How does a binder grip a surface that mixes oily side chains with positive charges? This largely helical site on an ArpU family transcriptional regulator sets leucines and aromatic rings, which favor burial, among lysines, arginines and serines, which need water or polar partners.

Target sequence: MVLDEIETARRAYYFLKSYKSLHTLAERKNERGAFKDKAVELVTEIEAYRDNLDEVKREIFANLFTKKPKETKKLCDLYKVLCVDKIEYRHLKTEILLDFAKSYRKGALLVYKT

Starting nanobody: EVQLVESGGGVVQPGGSLRLSCAASGFTGDFLIMYWYRQAAGIERELIASIMPFGFEVYVDSVKGRFTISRDNSENTMYLQMNSLRAEDTGLYYCTATAIKEDDDDYTNVEYWGQGTLVTVSS

In silico complex, binder last:
């Protein structure tokens, strides 16, 4: 079986974009337990992955998925802070997404070519 | 333009069943999280069911075992099967979904809401 890297990265990206909505549910003080508990579980897993990345990849990951809107850097500013160009950034972003998909929940996000 | 349209509401006797549908139009991507909310008269809207990432179905205790949320990805349609209905289930039912806004800016999520469908449970 051959990994479909494009679809795998896309699936990981879409899942990780759910972080902000899950984080909102996880932080509701008067929310009933079932929705909050599941949201906390998923948020905790995403944050644990982020926190184990090296500094450059961690900043890219955080800027894409976990930072609040007012903390998010525009890409031109991010490139300067990280000393990377557009090509390096895209390469690193793809590496992060594929690595996340391979490690998260025993490869639950992996997509194979048919 | 993305629209969520609920249908299937109506008047039913206690113990009866209804199946609500939430059809999406104008959308070609994937929804991230999908929800059903309910609003009874004079009460704030409450989240009652959700399909979370990986297909986890989560329910508020008052509907667990009676309501079933499901999704048909081929038709971009979400369903809420409501069994053993009670008078307390009367209200306006909304579907909602979150999605990624289509642009080069990877930082924006958007939340879509339907107009609601009315469920009345009365003898």

Nothing here is measured in a lab: both structures and outcomes are computed. Residues are numbered sequentially along each chain, not by an antibody scheme, and CDR1 to CDR3 are the nanobody's binding loops. Each variant is built from the running best and compared with it.

## Variant 1: D30K and Y107H

Binder D30 in CDR1 forms a salt bridge with target R10 and touches Y14. Binder Y107 in CDR3 meets target T72 and makes a backbone hydrogen bond to K20. Before D30K and Y107H go on an order sheet, are they expected to hurt binding?

Prediction: No, they help, and both carry forward. K30 keeps target Y14 without the salt bridge, while the H107 backbone bonds to target K17. These contacts do not explain the gain, and neither mutation can be credited alone.

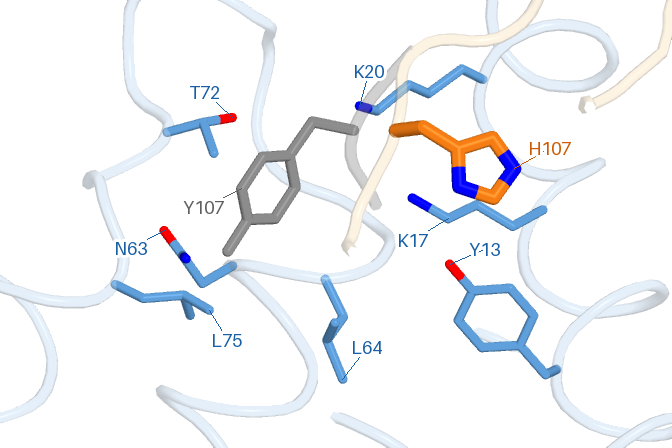
Y107H near target K17, K20 and T72, with the old side chain gray, the new one orange and target residues blue. Each close-up shows one of several predicted models, with close polar atoms joined by dashes; the text follows the consensus of the predictions, so the two can differ.

## Variant 2: F56E and H107F

Binder F56 in CDR2 lies against target K38 and R105, and the binder's H107 backbone bonds to target K17. With F56E and H107F, does the modelled binder hold on as well as before?

Prediction: No, it holds less well, and both are dropped. E56 forms a salt bridge with target K38 but loses R105, while F107 trades its hydrogen bond for contact with target Y13. A salt bridge may not repay the lost ring, though either mutation could be responsible.

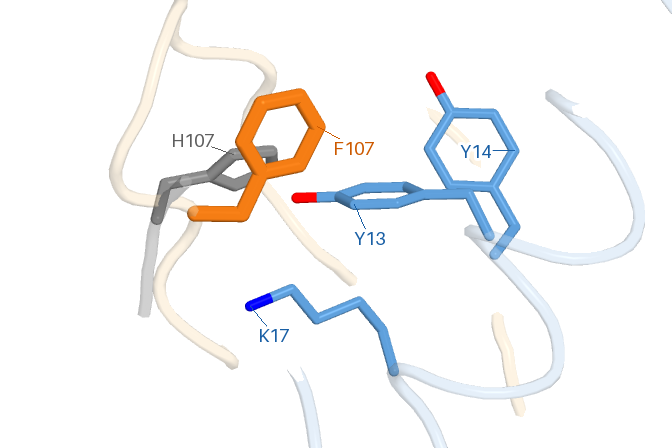
H107F beside target Y13, Y14 and K17.

## Variant 3: F54S and I100L

Binder F54 in CDR2 nestles among target F15, Y104, R105, A108 and L109. Binder I100 in CDR3 touches target Y14 and K17. Are F54S and I100L likely to strengthen binding?

Prediction: No, they probably weaken it, and neither is kept. S54 only grazes target F15 and L109, whereas L100 retains both partners. Emptying a largely hydrophobic patch is the likelier cause.

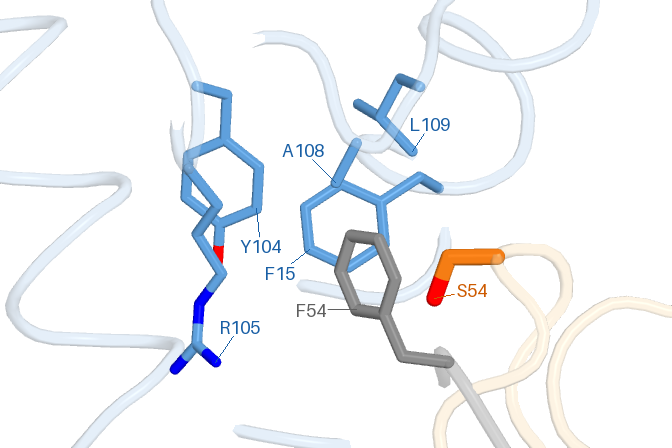
F54S among target F15, Y104, R105, A108 and L109.

## Variant 4: T98V

Binder T98 in CDR3 just brushes target S21. Would T98V tighten or loosen the predicted grip?

Prediction: Neither, likely, so threonine stays. Valine replaces a hydroxyl with a methyl and makes the same faint contact, suggesting that the hydroxyl contributes little at this stage.

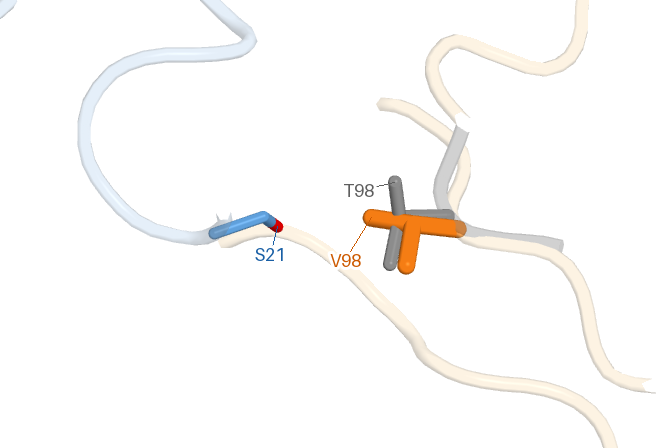
T98V next to target S21.

## Variant 5: T108E

Binder T108 in CDR3 has no consistent partner on the target. Which better describes the T108E variant: a stronger predicted binder than the running best, or a weaker one?

Prediction: A stronger binder, and E108 carries forward. It reaches target P69. Binder T98 also gains a hydrogen bond to target S21, and binder D105 engages target Y13 and L64. No salt bridge appears for E108, so the benefit may come from longer reach and a resettled loop.

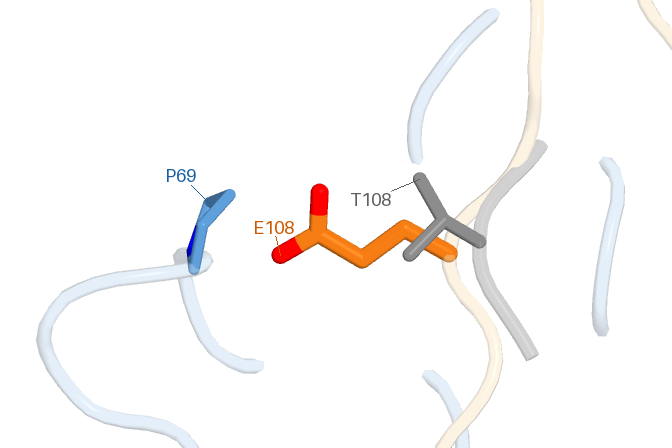
T108E beside target P69.

## Variant 6: S50Y

Binder S50 in CDR2 touches target F35. What is the effect of S50Y on computed affinity?

Prediction: Affinity increases, and Y50 joins the running best. It rests against target L25 and F35 and hydrogen-bonds to the latter's backbone. Binder M52 shifts from target F35 and K38 to F15, S18 and L22. The ring plausibly covers hydrophobic surface that serine cannot reach.

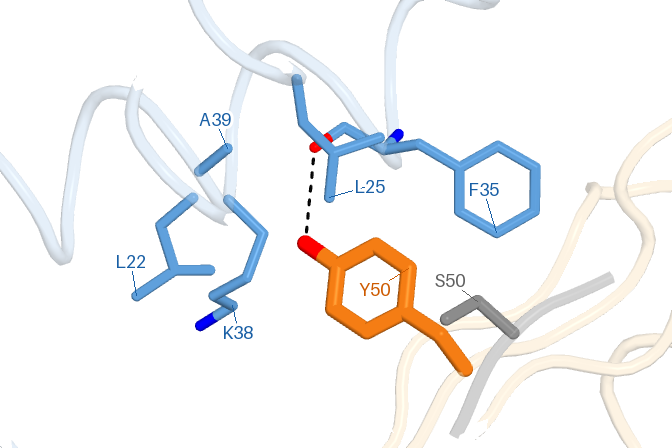
S50Y among target L22, L25 and F35.

## Variant 7: I33F and D104I

Binder I33 in CDR1 sits against target S18, S21 and L22, while binder D104 in CDR3 skims target Y13. Before ordering I33F with D104I, should we expect binding to suffer?

Prediction: Yes, severely, and both are discarded. F33 keeps those neighbors and adds target L25, while I104 has no lasting contact. The ring may be too bulky against this helix, although the lost aspartate could also matter. Extra contact need not mean a better fit.

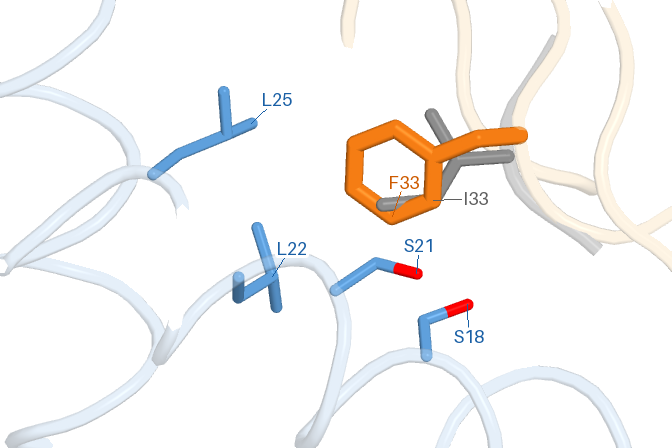
I33F against target S18, S21, L22 and L25.

## Variant 8: D105M

In the running best, binder D105 in CDR3 now only grazes target L75. Is the D105M variant expected to hold the target as well as before?

Prediction: No, it holds less well, so aspartate stays. Methionine makes the same marginal contact, which leaves the loss unexplained. One possibility is that a negative charge suits the nearby target lysines K73 and K74.

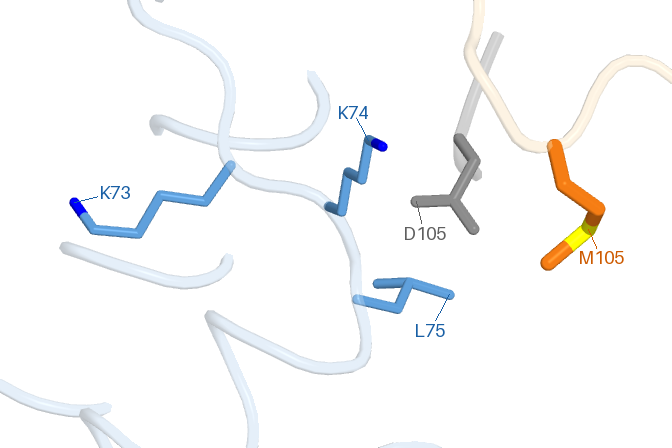
D105M near target K73, K74 and L75.

## Variant 9: F31I and I100L

Binder F31 in CDR1 makes no stable target contact, and binder I100 leans on target Y14 and K17. Is F31I with I100L likely to strengthen binding?

Prediction: Yes, likely, and both carry forward. Neither position changes partners. Elsewhere, binder Y35 gains target L25, binder Y37 hydrogen-bonds to target R28, and binder F56 reaches target A108, while binder Y50 loses its hydrogen bond. A subtle repositioning may be responsible, but neither mutation is tested alone.

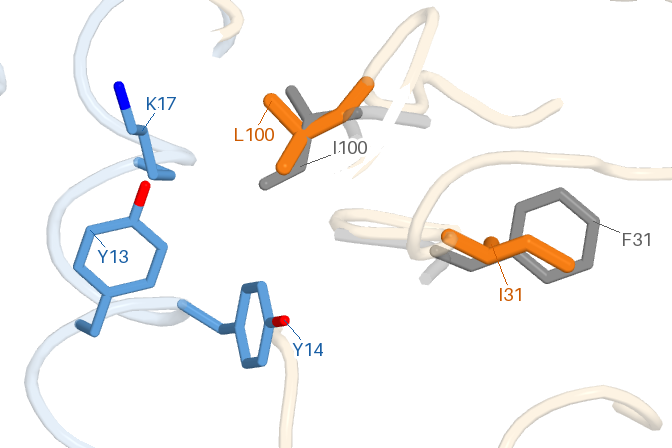
I100L and F31I with target Y13, Y14 and K17.

## Variant 10: I33Y

Binder I33 still contacts target S18, S21 and L22. Would I33Y tighten or loosen the modelled grip?

Prediction: Loosen it greatly, so isoleucine remains. Y33 loses target L22, binder Y35 loses target L25, and binder T98 loses its hydrogen bond to target S21. Together with variant 7, this suggests that an aromatic ring fits poorly here and disturbs its neighbors.

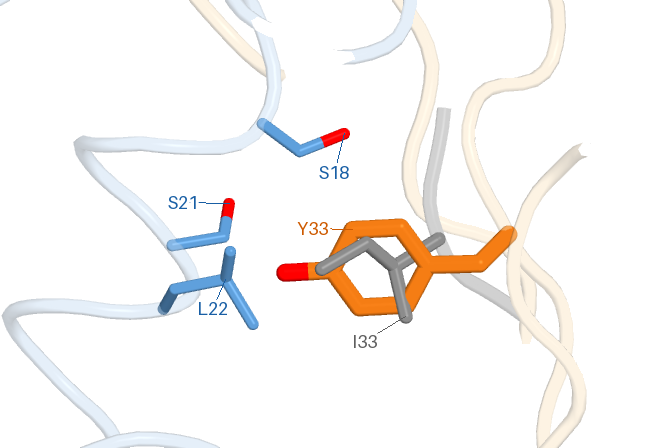
I33Y against target S18, S21 and L22.

## Variant 11: Y50S and H107W

Binder Y50 covers target L22, L25 and F35. Binder H107 now touches target T72 and hydrogen-bonds with K20 and the N63 backbone. Do Y50S and H107W give a stronger or a weaker predicted binder?

Prediction: A far weaker one, and the running best stands. S50 retains only target F35, W107 finds no steady partner, and binder I33 loses target S18 and S21. Shrinking one side chain while enlarging the other may disrupt both regions, but their shares cannot be separated here.

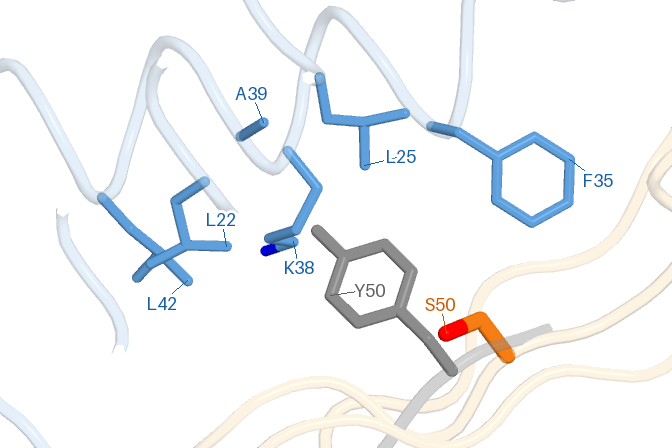
Y50S near target L22, L25 and F35.

## Variant 12: K30I

Binder K30 touches target Y14 and lies close to target R10, another positive charge. How does K30I affect computed affinity?

Prediction: Affinity falls sharply, so lysine stays. I30 keeps target Y14 and removes the apparent repulsion, so the contacts do not account for the loss. Lysine's flexibility or its compatibility with water may matter.

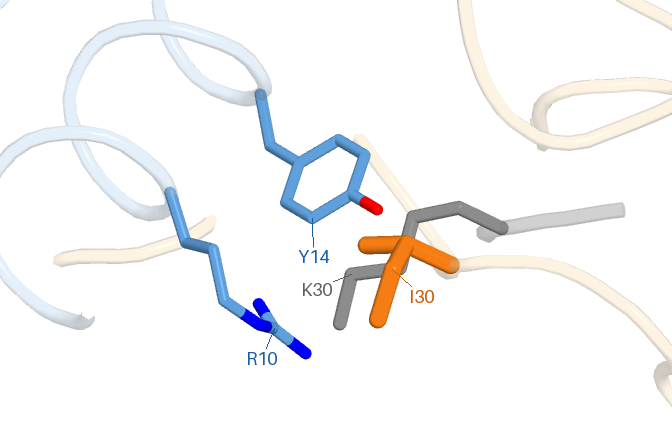
K30I beside target R10 and Y14.

## Variant 13: F56Y

Binder F56 now occupies the patch formed by target F15, Y104, A108 and L109. If F56Y goes on the order sheet, is it expected to hurt binding?

Prediction: No, it is essentially neutral, and F56 is retained. Y56 instead hydrogen-bonds to target K38 and R105 and touches L42. The new polar contacts may roughly offset the lost hydrophobic ones.

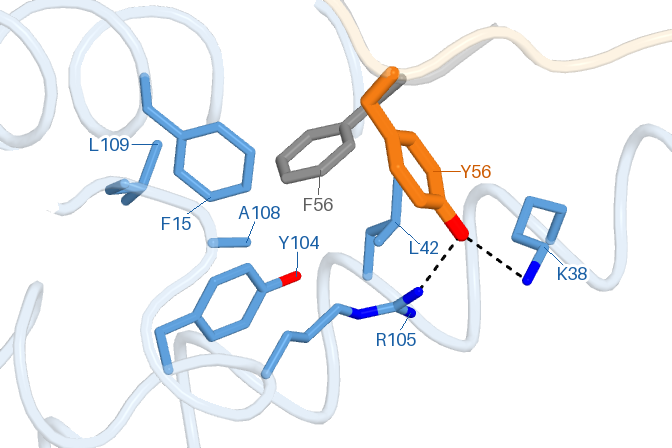
F56Y among target F15, K38, L42, Y104 and R105.

## Variant 14: Y35L

Binder Y35 in CDR1 rests on target L25. Does the Y35L variant hold on as well in the model?

Prediction: Yes, about as well, and the running best keeps Y35. Leucine also reaches target L25, suggesting that this contact needs hydrophobic surface more than a ring or hydroxyl.

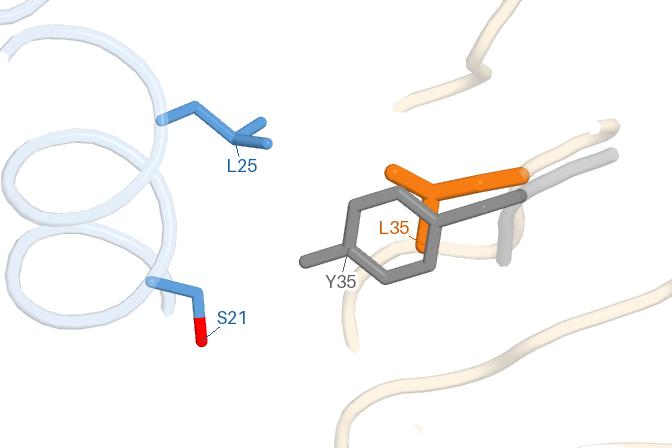
Y35L near target S21 and L25.

## Variant 15: Y50S

Binder Y50 spans target L22, L25 and F35. Is Y50S alone likely to strengthen binding?

Prediction: No, it probably weakens it, and Y50 stays. Serine touches only target F35, supporting the idea that the ring helps by covering the leucines. The loss is milder than in variant 11, which implies that H107W adds harm there.

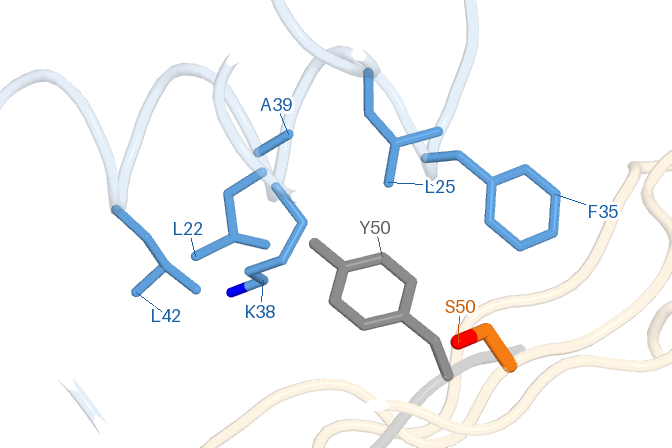
Y50S with target L22, L25, F35 and K38.

## Variant 16: Y50S and M52A

In CDR2, binder Y50 contacts target L22, L25 and F35, and binder M52 contacts target F15 and L22. Would Y50S with M52A tighten or loosen the predicted grip?

Prediction: Loosen it, and neither is kept. S50 holds only target F35, and A52 has no consistent contact. Binder F54 gains target F15 and S18, and binder F56 gains target L22, perhaps filling in for methionine. Since Y50S alone also fares worse, the cost of M52A is unclear.

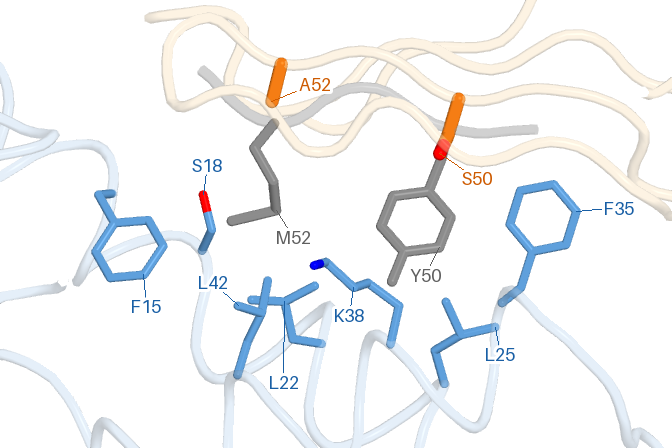
Y50S and M52A among target F15, L22, L25 and F35.

## What the predictions favor

The overall best is variant 9, carrying D30K, F31I, S50Y, I100L, Y107H and T108E. It is predicted to bind far better than the starting nanobody, with a confidently modelled interface.

Final sequence: EVQLVESGGGVVQPGGSLRLSCAASGFTGKILIMYWYRQAAGIERELIAYIMPFGFEVYVDSVKGRFTISRDNSENTMYLQMNSLRAEDTGLYYCTATALKEDDDDHENVEYWGQGTLVTVSS

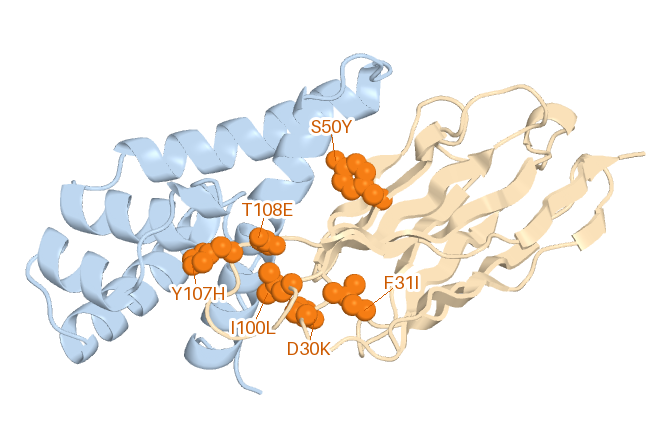
The final complex, with the target pale blue, the binder pale orange and side chains that differ from the start as orange spheres.

The predictions favor a hydrophobic core with side chains sized to their places. Binder position 50 suits a tyrosine spanning target L22, L25 and F35, whereas binder position 33 suits the more compact isoleucine against target S18, S21 and L22. Binder M52 and F56 cover target F15, and binder L32 and L100 lie along target Y14 and K17. A ring also appears useful at binder position 54, which ends up against target R10, R11 and Y14. On the binder, position 35 accepts tyrosine or leucine, and position 56 phenylalanine or tyrosine.

Around that core, the predictions favor polar binder residues: lysine at 30, aspartate at 105, glutamate at 108 and probably histidine at 107. Hydrogen bonds link binder Y37 to target R28, and binder T98 and N109 to target S21.

They argue against giving the binder an aromatic ring at 33, serine at 50 and probably 54, tryptophan at 107, or the oily replacements tried at 30 and 105, even where the existing charge looks awkward or idle.